Client: The sulfur carrier protein of Sulfobacillus thermosulfidooxidans presents a site where greasy side chains lie among charged groups and exposed backbone. How does a nanobody cover the greasy parts while satisfying the polar ones?

The target sequence is MRLIINGEPRDLPNVRTVKEMLDVLGVDHQTVAVMVNGEIIGRTDFDQAQVQESHTVEIVRFVGGG

The starting nanobody is EVQLVESGGGLVQPGGSLRLSCAASGRSDGVLVDGWFRQAPGQEREFVALIARRSTSTDYSDSAKGRFTISRDNAKNTVYLQMNSLKPEDTGVYFCAALGPITSDVNYWGQGTQVTVSS

In silico complex, binder last:
Amino acid sequence: MRLIINGEPRDLPNVRTVKEMLDVLGVDHQTVAVMVNGEIIGRTDFDQAQVQESHTVEIVRFVGGG
Amino acid sequence: EVQLVESGGGLVQPGGSLRLSCAASGRSDGVLVDGWFRQAPGQEREFVALIARRSTSTDYSDSAKGRFTISRDNAKNTVYLQMNSLKPEDTGVYFCAALGPITSDVNYWGQGTQVTVSS
């Protein structure tokens, strides 16, 4: 599956859900917000929310730099 | 650079309501979401609510869902958090944030406003 993640194309095999995408990318789901095609995916929906071919995904980090 | 200034905190009795405001000034290029976070003494900062910069999409923590509402007034460049049915467990410093992609340096935070829920 090919996604556009933070502006970059990525090929992620065997990914169907937001949670699976984050796991493959090595991103801790507790530290980020995820948007798909401009819409925030609720954290409780990560396991069920699906990503599809050529979706635009933005991953946003919560942890403040300061 | 974006500057964020929170206001609207205070002391309120359990069951009460407060409306927090986060006024933004400066250039906000690259911001994707605005949000509210809170931190109680001795605890990690926790997510409360998010609103997308360019849509009406929102998300809430389990503790906020059904009681808090995040909204945005683009004309005033201000984000609000309406907090209803407040509980002592809601006590803490509330921070607003303007956040961009994890691949960028866009990560702005306010100084925080104190909310205290006590009888």
């Amino acid at each position: 599956m090919r996604l556009i993640i933070n502006g970059e194309p990525r090929d992620l095999p065997n990914v169907r859900t937001v949670k699976e995408m984050l796991d493959v990318l090595g991103v801790d789901h507790q530290t980020v917000a995820v948007m798909v095609n401009g819409e925030i995916i609720g954290r409780t929906d990560f396991d069920q929310a699906q990503v599809q071919e050529s979706h635009t995904v933005e991953i946003v980090r919560f942890v403040g730099g300061g | 650079e974006v500057q964020l200034v929170e206001s609207g905190g205070g002391l309120v009795q359990p069951g009460g309501s407060l409306r927090l405001s986060c006024a933004a000034s400066g250039r906000s290029d690259g911001v994707l979401v605005d949000g509210w976070f809170r931190q109680a003494p001795g605890q990690e900062r926790e997510f409360v609510a998010l609103i997308a910069r360019r849509s009406t999409s929102t998300d809430y923590s389990d503790s906020a869902k059904g009681r808090f509402t995040i909204s945005r007034d683009n004309a005033k460049n201000t984000v609000y958090l309406q907090m209803n049915s407040l509980k002592p467990e809601d006590t803490g410093v509330y921070f607003c944030a303007a956040l961009g992609p994890i691949t960028s340096d866009v990560n702005y935070w306010g100084q925080g406003t104190q909310v205290t829920v006590s009888s």

Consultant: Every structure and binding outcome here is computed, and none is confirmed by measurement. Numbering runs sequentially along each chain, not by an antibody scheme. Initially, the binder's CDR1 loop covers target Met35 and Val60, CDR2 follows target Gly38 through Arg43, and CDR3 pairs with the strand at target Ile59. Framework phenylalanines meet target Phe62.

Client: What is your verdict on p.Val33Ile + p.Leu99Met in the binder: a help, a hindrance, or neither?

Consultant: A predicted help. In CDR1, Ile33 keeps target Met35 and Ile40 and also reaches Val60. In CDR3, Met99 keeps target Phe62 but leaves Val60, while binder Asp59 eases off target Gly42. Isoleucine's extra carbon may cover the hydrophobic patch better, though neither change is isolated. This candidate becomes the parent sequence.

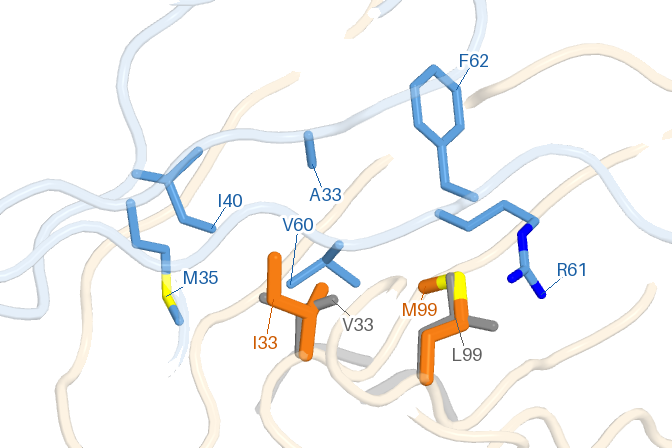
The changes p.Val33Ile + p.Leu99Met appear with target Met35, Ile40, Val60 and Phe62, with old side chains gray, new ones orange and target residues blue. These views use one predicted model apiece and draw its polar contacts as dashes; the text counts only contacts that most of the models share.

Client: With p.Leu50Ile + p.Ile51Met, would the binder hold on more firmly?

Consultant: No, about as firmly, by prediction. In CDR2, Ile50 settles against target Ile40, which position 51 still only grazes, and binder Asp59 regains target Gly42. These hydrophobic swaps seem to add little, so the parent sequence stays.

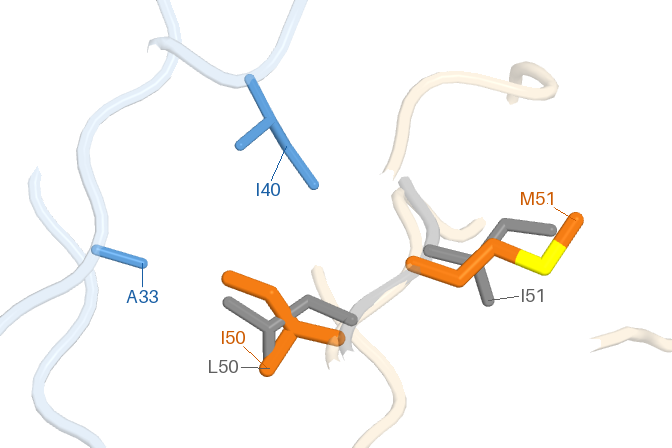
The changes p.Leu50Ile + p.Ile51Met appear with target Ala33 and Ile40.

Client: Could p.Gly100Arg boost affinity?

Consultant: No, predicted binding stays level, and the change is set aside. This CDR3 position gains a backbone-to-backbone hydrogen bond with target Arg61, whose backbone also bonds to binder Asn107. The new side chain itself finds no steady partner, which may explain the result.

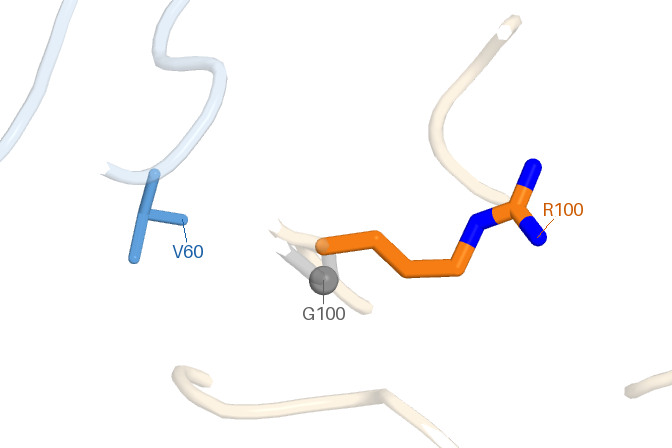
The change p.Gly100Arg appears with target Val60.

Client: Does p.Ser57Lys + p.Thr58Arg give the target a stronger partner than the parent sequence?

Consultant: No, a far weaker one is predicted. In CDR2, Ser57 hydrogen-bonds to target Glu39 and the backbone of Ile40. Lys57 merely leans on that glutamate, despite their opposite charges, and Arg58 loses threonine's faint touch on target Ile40. Losing serine's bonds is a plausible cause, although both changes could contribute.

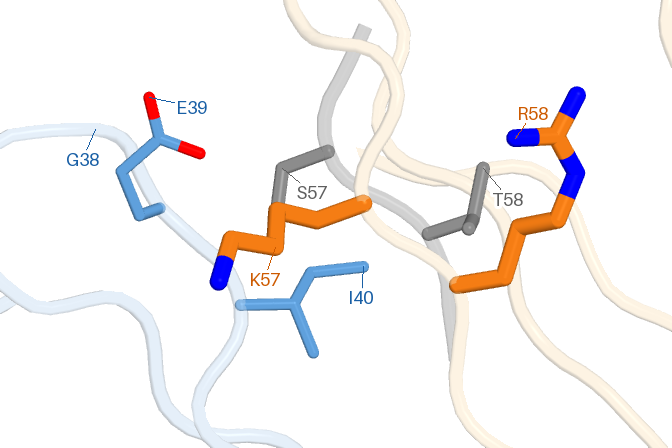
The changes p.Ser57Lys + p.Thr58Arg appear with target Gly38, Glu39 and Ile40.

Client: If we introduce p.Pro101His, should we expect improvement?

Consultant: No, expect no meaningful difference. In CDR3, Pro101 only brushes the target. Histidine rests against target Asn6 and Glu58 and hydrogen-bonds to the latter, but binder Leu32 loses target Met35. Gain and loss may cancel, and the parent sequence stands.

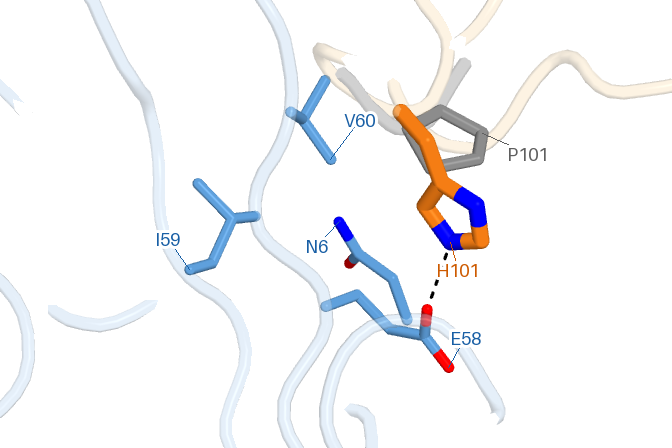
The change p.Pro101His appears with target Asn6 and Glu58.

Client: Is p.Ile51Val + p.Ser57Gly + p.Asn107Gln a help, a hindrance, or neither?

Consultant: A predicted hindrance. Glycine lacks serine's hydroxyl and loses the bonds to target Glu39 and Ile40, while binder Met99 leaves target Phe62. In CDR3, Gln107 gains a bond to the backbone of target Arg61, and binder Asp59 forms a salt bridge with target Arg43, but the losses apparently weigh more.

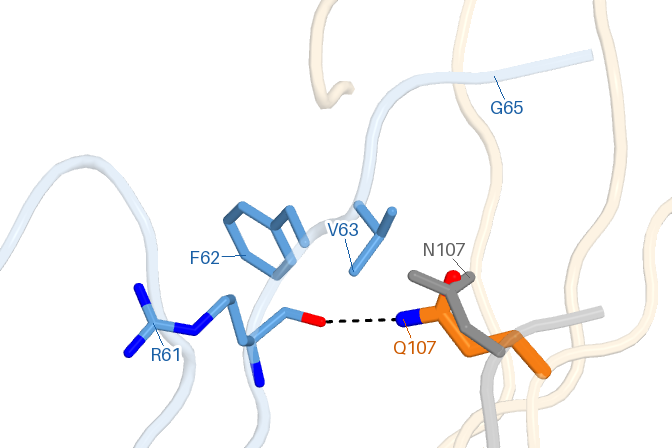
The change p.Asn107Gln appears with target Arg61 and Val63.

Client: Would p.Leu32Thr + p.Asp59Ser make the binder hold more firmly?

Consultant: No, less firmly, as modelled. In CDR1, Thr32 hydrogen-bonds to target Glu58 but gives up leucine's contact with target Met35 and Val60. In CDR2, Ser59 meets target Ile40, while binder Ser57 loses its bond to target Glu39. Either reduced hydrophobic cover or that broken bond could be responsible.

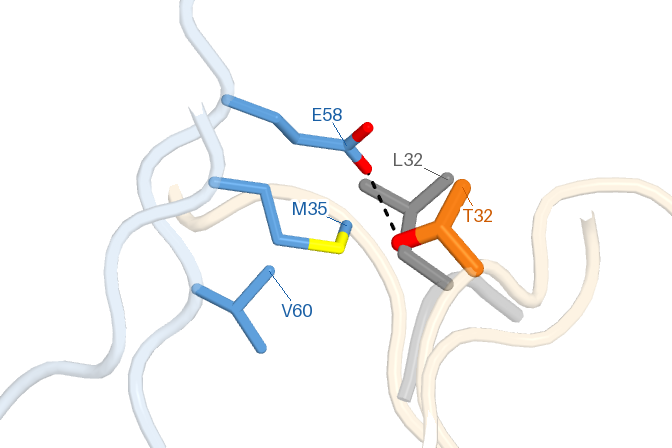
The change p.Leu32Thr appears with target Met35, Glu58 and Val60.

Client: Could p.Ile51Leu strengthen binding?

Consultant: No, binding is expected to stay level. Both isomers only skim target Ile40, so moving the branch probably matters little. Isoleucine stays.

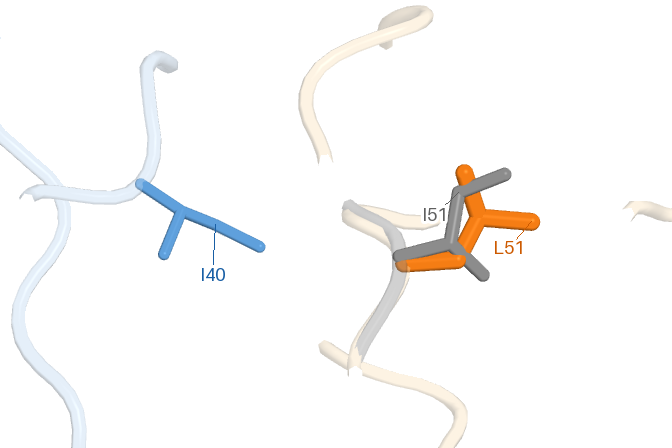
The change p.Ile51Leu appears with target Ile40.

Client: Does p.Ala52Leu make a stronger partner?

Consultant: No, a much weaker one, by prediction. In CDR2, Ala52 sits against target Ile40. Leucine also reaches target Met35, but binder Ile33 loses target Ile40, binder Ser55 loses its bond to target Gly38, and binder Ser57 fits less closely against target Glu39. The extra bulk seems to pry its neighbours away.

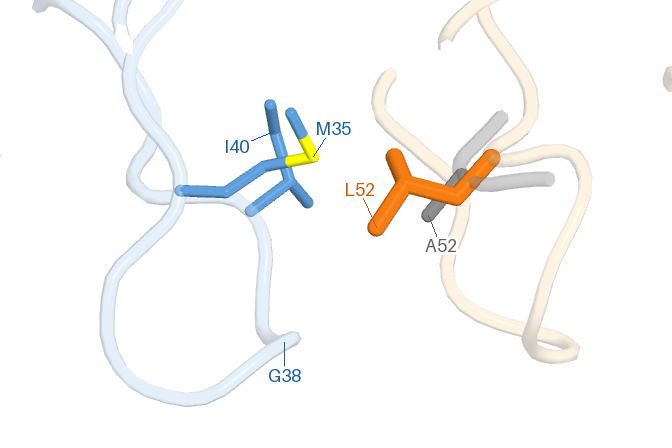
The change p.Ala52Leu appears with target Met35, Gly38 and Ile40.

Client: Should we expect improvement from p.Gly100Arg + p.Pro101His + p.Val106Leu?

Consultant: No, expect much the same binding. In CDR3, Arg100 and His101 repeat their bonds to target Arg61 and Glu58, and Leu106 newly reaches target Gly66. Binder Leu32 again loses target Met35. The contacts do not clearly explain why the additions bring no benefit, and none of these changes is kept.

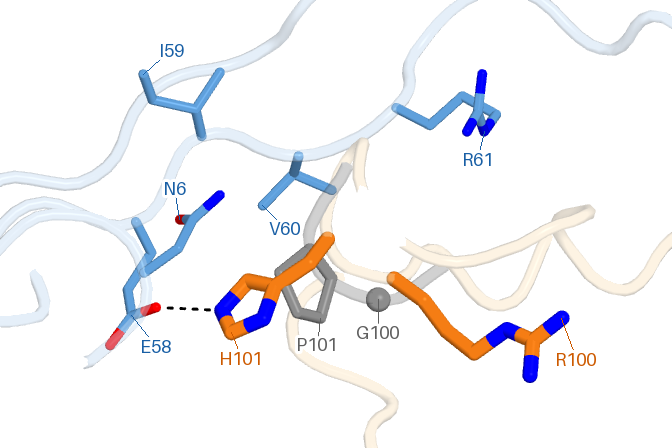
The changes p.Gly100Arg + p.Pro101His appear with target Asn6, Glu58 and Arg61.

Client: What is your verdict on p.Leu32Arg + p.Ser55Asp + p.Ser57Pro?

Consultant: A large predicted hindrance. Binder Arg32 forms a salt bridge with target Glu58 but abandons Val60. In CDR2, Asp55 loses the bond to target Gly38, and Pro57 cannot donate serine's hydrogen bonds. Stripping these polar anchors probably outweighs the new charge pair, though the blame cannot be apportioned.

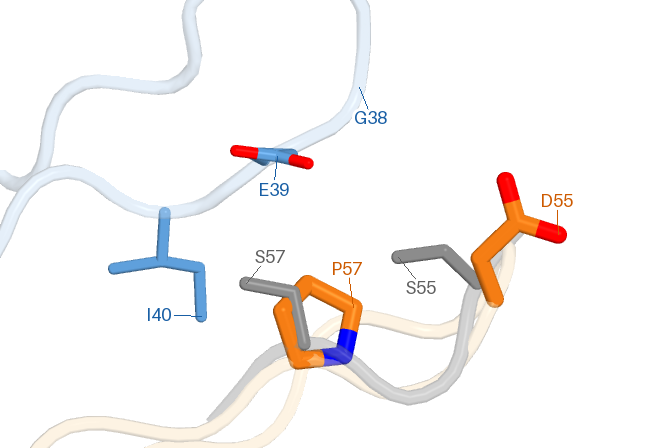
The changes p.Ser55Asp + p.Ser57Pro appear with target Gly38, Glu39 and Ile40.

Client: Would p.Ile51Val alone give a firmer hold?

Consultant: No, the computed hold is about as firm, so the parent sequence stays. Valine, like isoleucine, hardly reaches target Ile40. This suggests that the earlier candidate containing it suffers from its other changes.

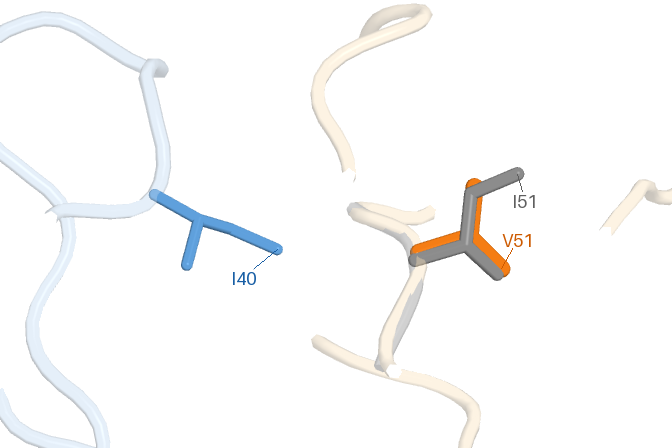
The change p.Ile51Val appears with target Ile40.

Client: Could p.Asp59Pro + p.Gly100Glu boost affinity?

Consultant: No, predicted binding falls sharply. In the parent sequence, Asp59 lies lightly along target Ile40 through Arg43, and Gly100 near target Val60 and Arg61. This candidate cannot be placed reliably on the target, so contacts offer no explanation.

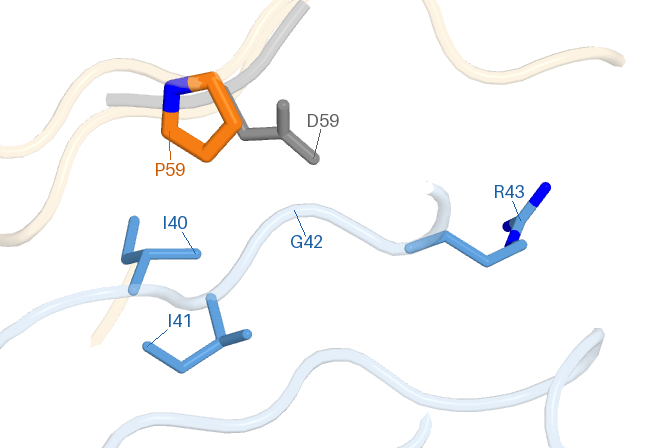
The change p.Asp59Pro appears with target Ile40, Ile41, Gly42 and Arg43.

Client: Does p.Ser57Phe give the target a stronger partner?

Consultant: No, a weaker one is predicted. The ring lies against target Gly38 and Glu39 without serine's hydrogen bonds. Binder Ser55 also loses its bond, and binder Leu32 leaves target Met35. This single change supports the inference that the target's strand suits a small hydroxyl here.

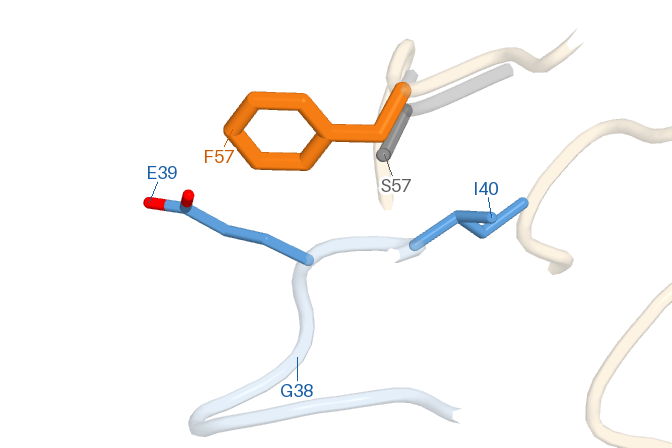
The change p.Ser57Phe appears with target Gly38, Glu39 and Ile40.

Client: If we introduce p.Pro101Arg, should the binder improve?

Consultant: Yes, improvement is expected. Where proline makes only glancing contact, arginine lies along target Asn6, hydrogen-bonds to its backbone and forms a salt bridge with target Glu58. Histidine reaches both residues without benefit, so arginine's length and positive charge probably matter. This candidate becomes the parent sequence.

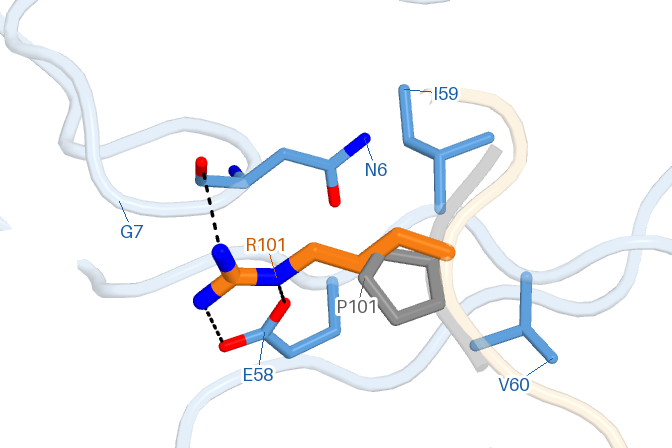
The change p.Pro101Arg appears with target Asn6, Gly7 and Glu58.

Client: Is p.Leu32Phe + p.Asp34Tyr + p.Gly100Arg a help, a hindrance, or neither?

Consultant: A predicted help, and all three enter the parent sequence. In CDR1, Phe32 keeps target Glu58 and Val60 but loses Met35, and position 34 has no steady target contact before or after. Arg100 retains a backbone bond to target Arg61 that glycine by now also makes. Elsewhere, binder Ser57 gains contact with target Ile40, binder Met99 with target Val60, and binder Asp59 bonds to the backbone of target Arg43. The loops may seat better overall, but no single change can take the credit.

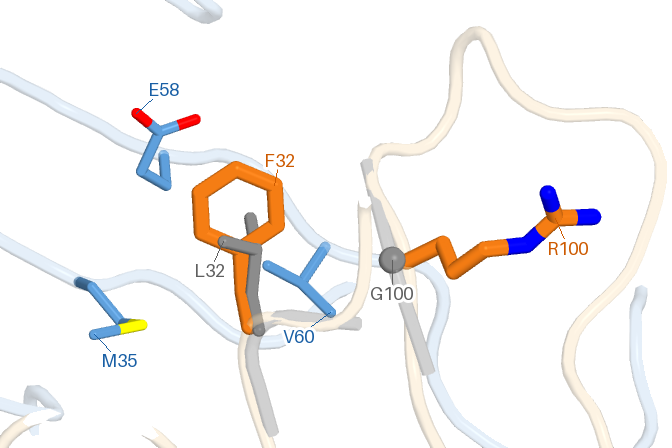
The changes p.Leu32Phe + p.Gly100Arg appear with target Met35, Glu58 and Val60.

Client: With p.Arg101Ala, would the binder hold more firmly?

Consultant: No, less firmly, by prediction. Short, uncharged alanine loses the salt bridge to target Glu58 and the bond to target Asn6, which plausibly explains the decline. Framework Trp109 also slips off target Gly64.

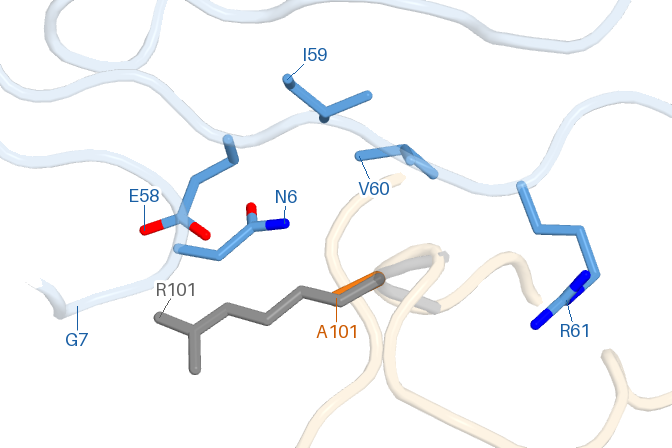
The change p.Arg101Ala appears with target Asn6, Glu58 and Val60.

Client: Could p.Arg101Ile boost binding?

Consultant: No, it is predicted to reduce binding. Isoleucine still rests on target Asn6 but makes neither of arginine's polar links, suggesting that bulk alone is insufficient.

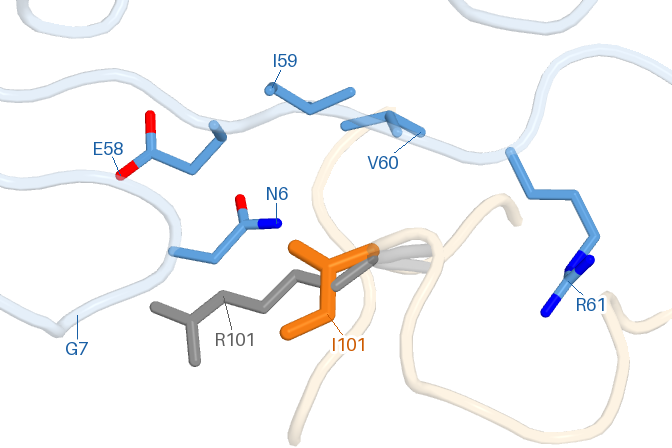
The change p.Arg101Ile appears with target Asn6 and Glu58.

Client: Does p.Ser104Thr + p.Asn107Ser make a stronger partner?

Consultant: No, a weaker one, as modelled. In the parent sequence, both CDR3 residues hydrogen-bond with target Arg61. Branched Thr104 loses steady contact, and the shorter Ser107 scarcely reaches it. Either loss could account for the decline.

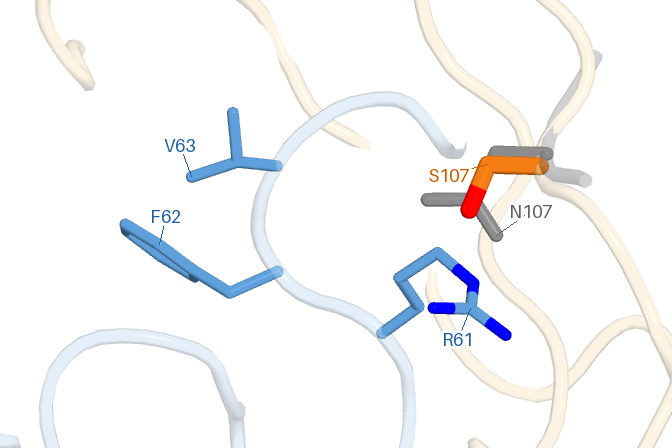
The change p.Asn107Ser appears with target Arg61, Phe62 and Val63.

Client: Which candidate is best overall?

Consultant: The one carrying p.Leu32Phe + p.Val33Ile + p.Asp34Tyr + p.Leu99Met + p.Gly100Arg + p.Pro101Arg. Its predicted binding is far better than the starting nanobody's, and its interface is confidently modelled.

Its sequence is EVQLVESGGGLVQPGGSLRLSCAASGRSDGVFIYGWFRQAPGQEREFVALIARRSTSTDYSDSAKGRFTISRDNAKNTVYLQMNSLKPEDTGVYFCAAMRRITSDVNYWGQGTQVTVSS

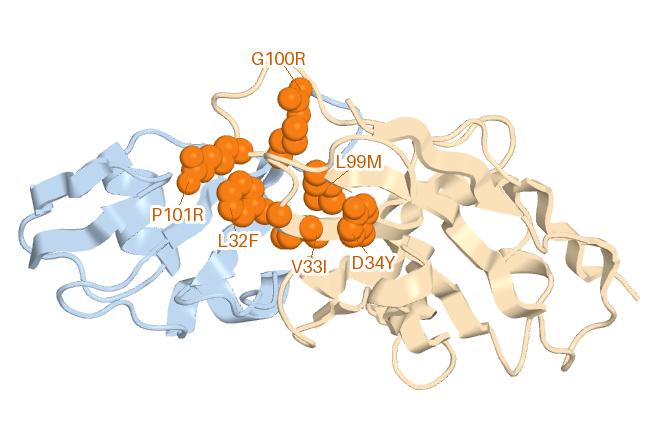
The whole complex shows the target in pale blue and the binder in pale orange, with side chains that differ from the start as orange spheres.

Client: So what does this target want from a binder?

Consultant: The predictions favor a hydrophobic centre with well-placed polar anchors. Nonpolar side chains at binder positions 32, 33 and 99 cover target Met35, Ile40, Val60 and Phe62, with binder Phe37, Phe47 and Leu50 also surrounding that phenylalanine. In CDR2, they favor small residues: alanine at 52, and serines at 55 and 57 to bond with target Gly38 through Ile40. In CDR3, they favor Arg101 spanning target Asn6 and Glu58, Ile102 pairing its backbone with target Ile59, and Ser104 and Asn107 holding target Arg61.

Binder position 51 tolerates similar hydrophobic residues without gain. The predictions argue against bulk at 52, replacing serine at 57, nonpolar residues at 101, and gaining a new contact at the cost of established hydrogen bonds.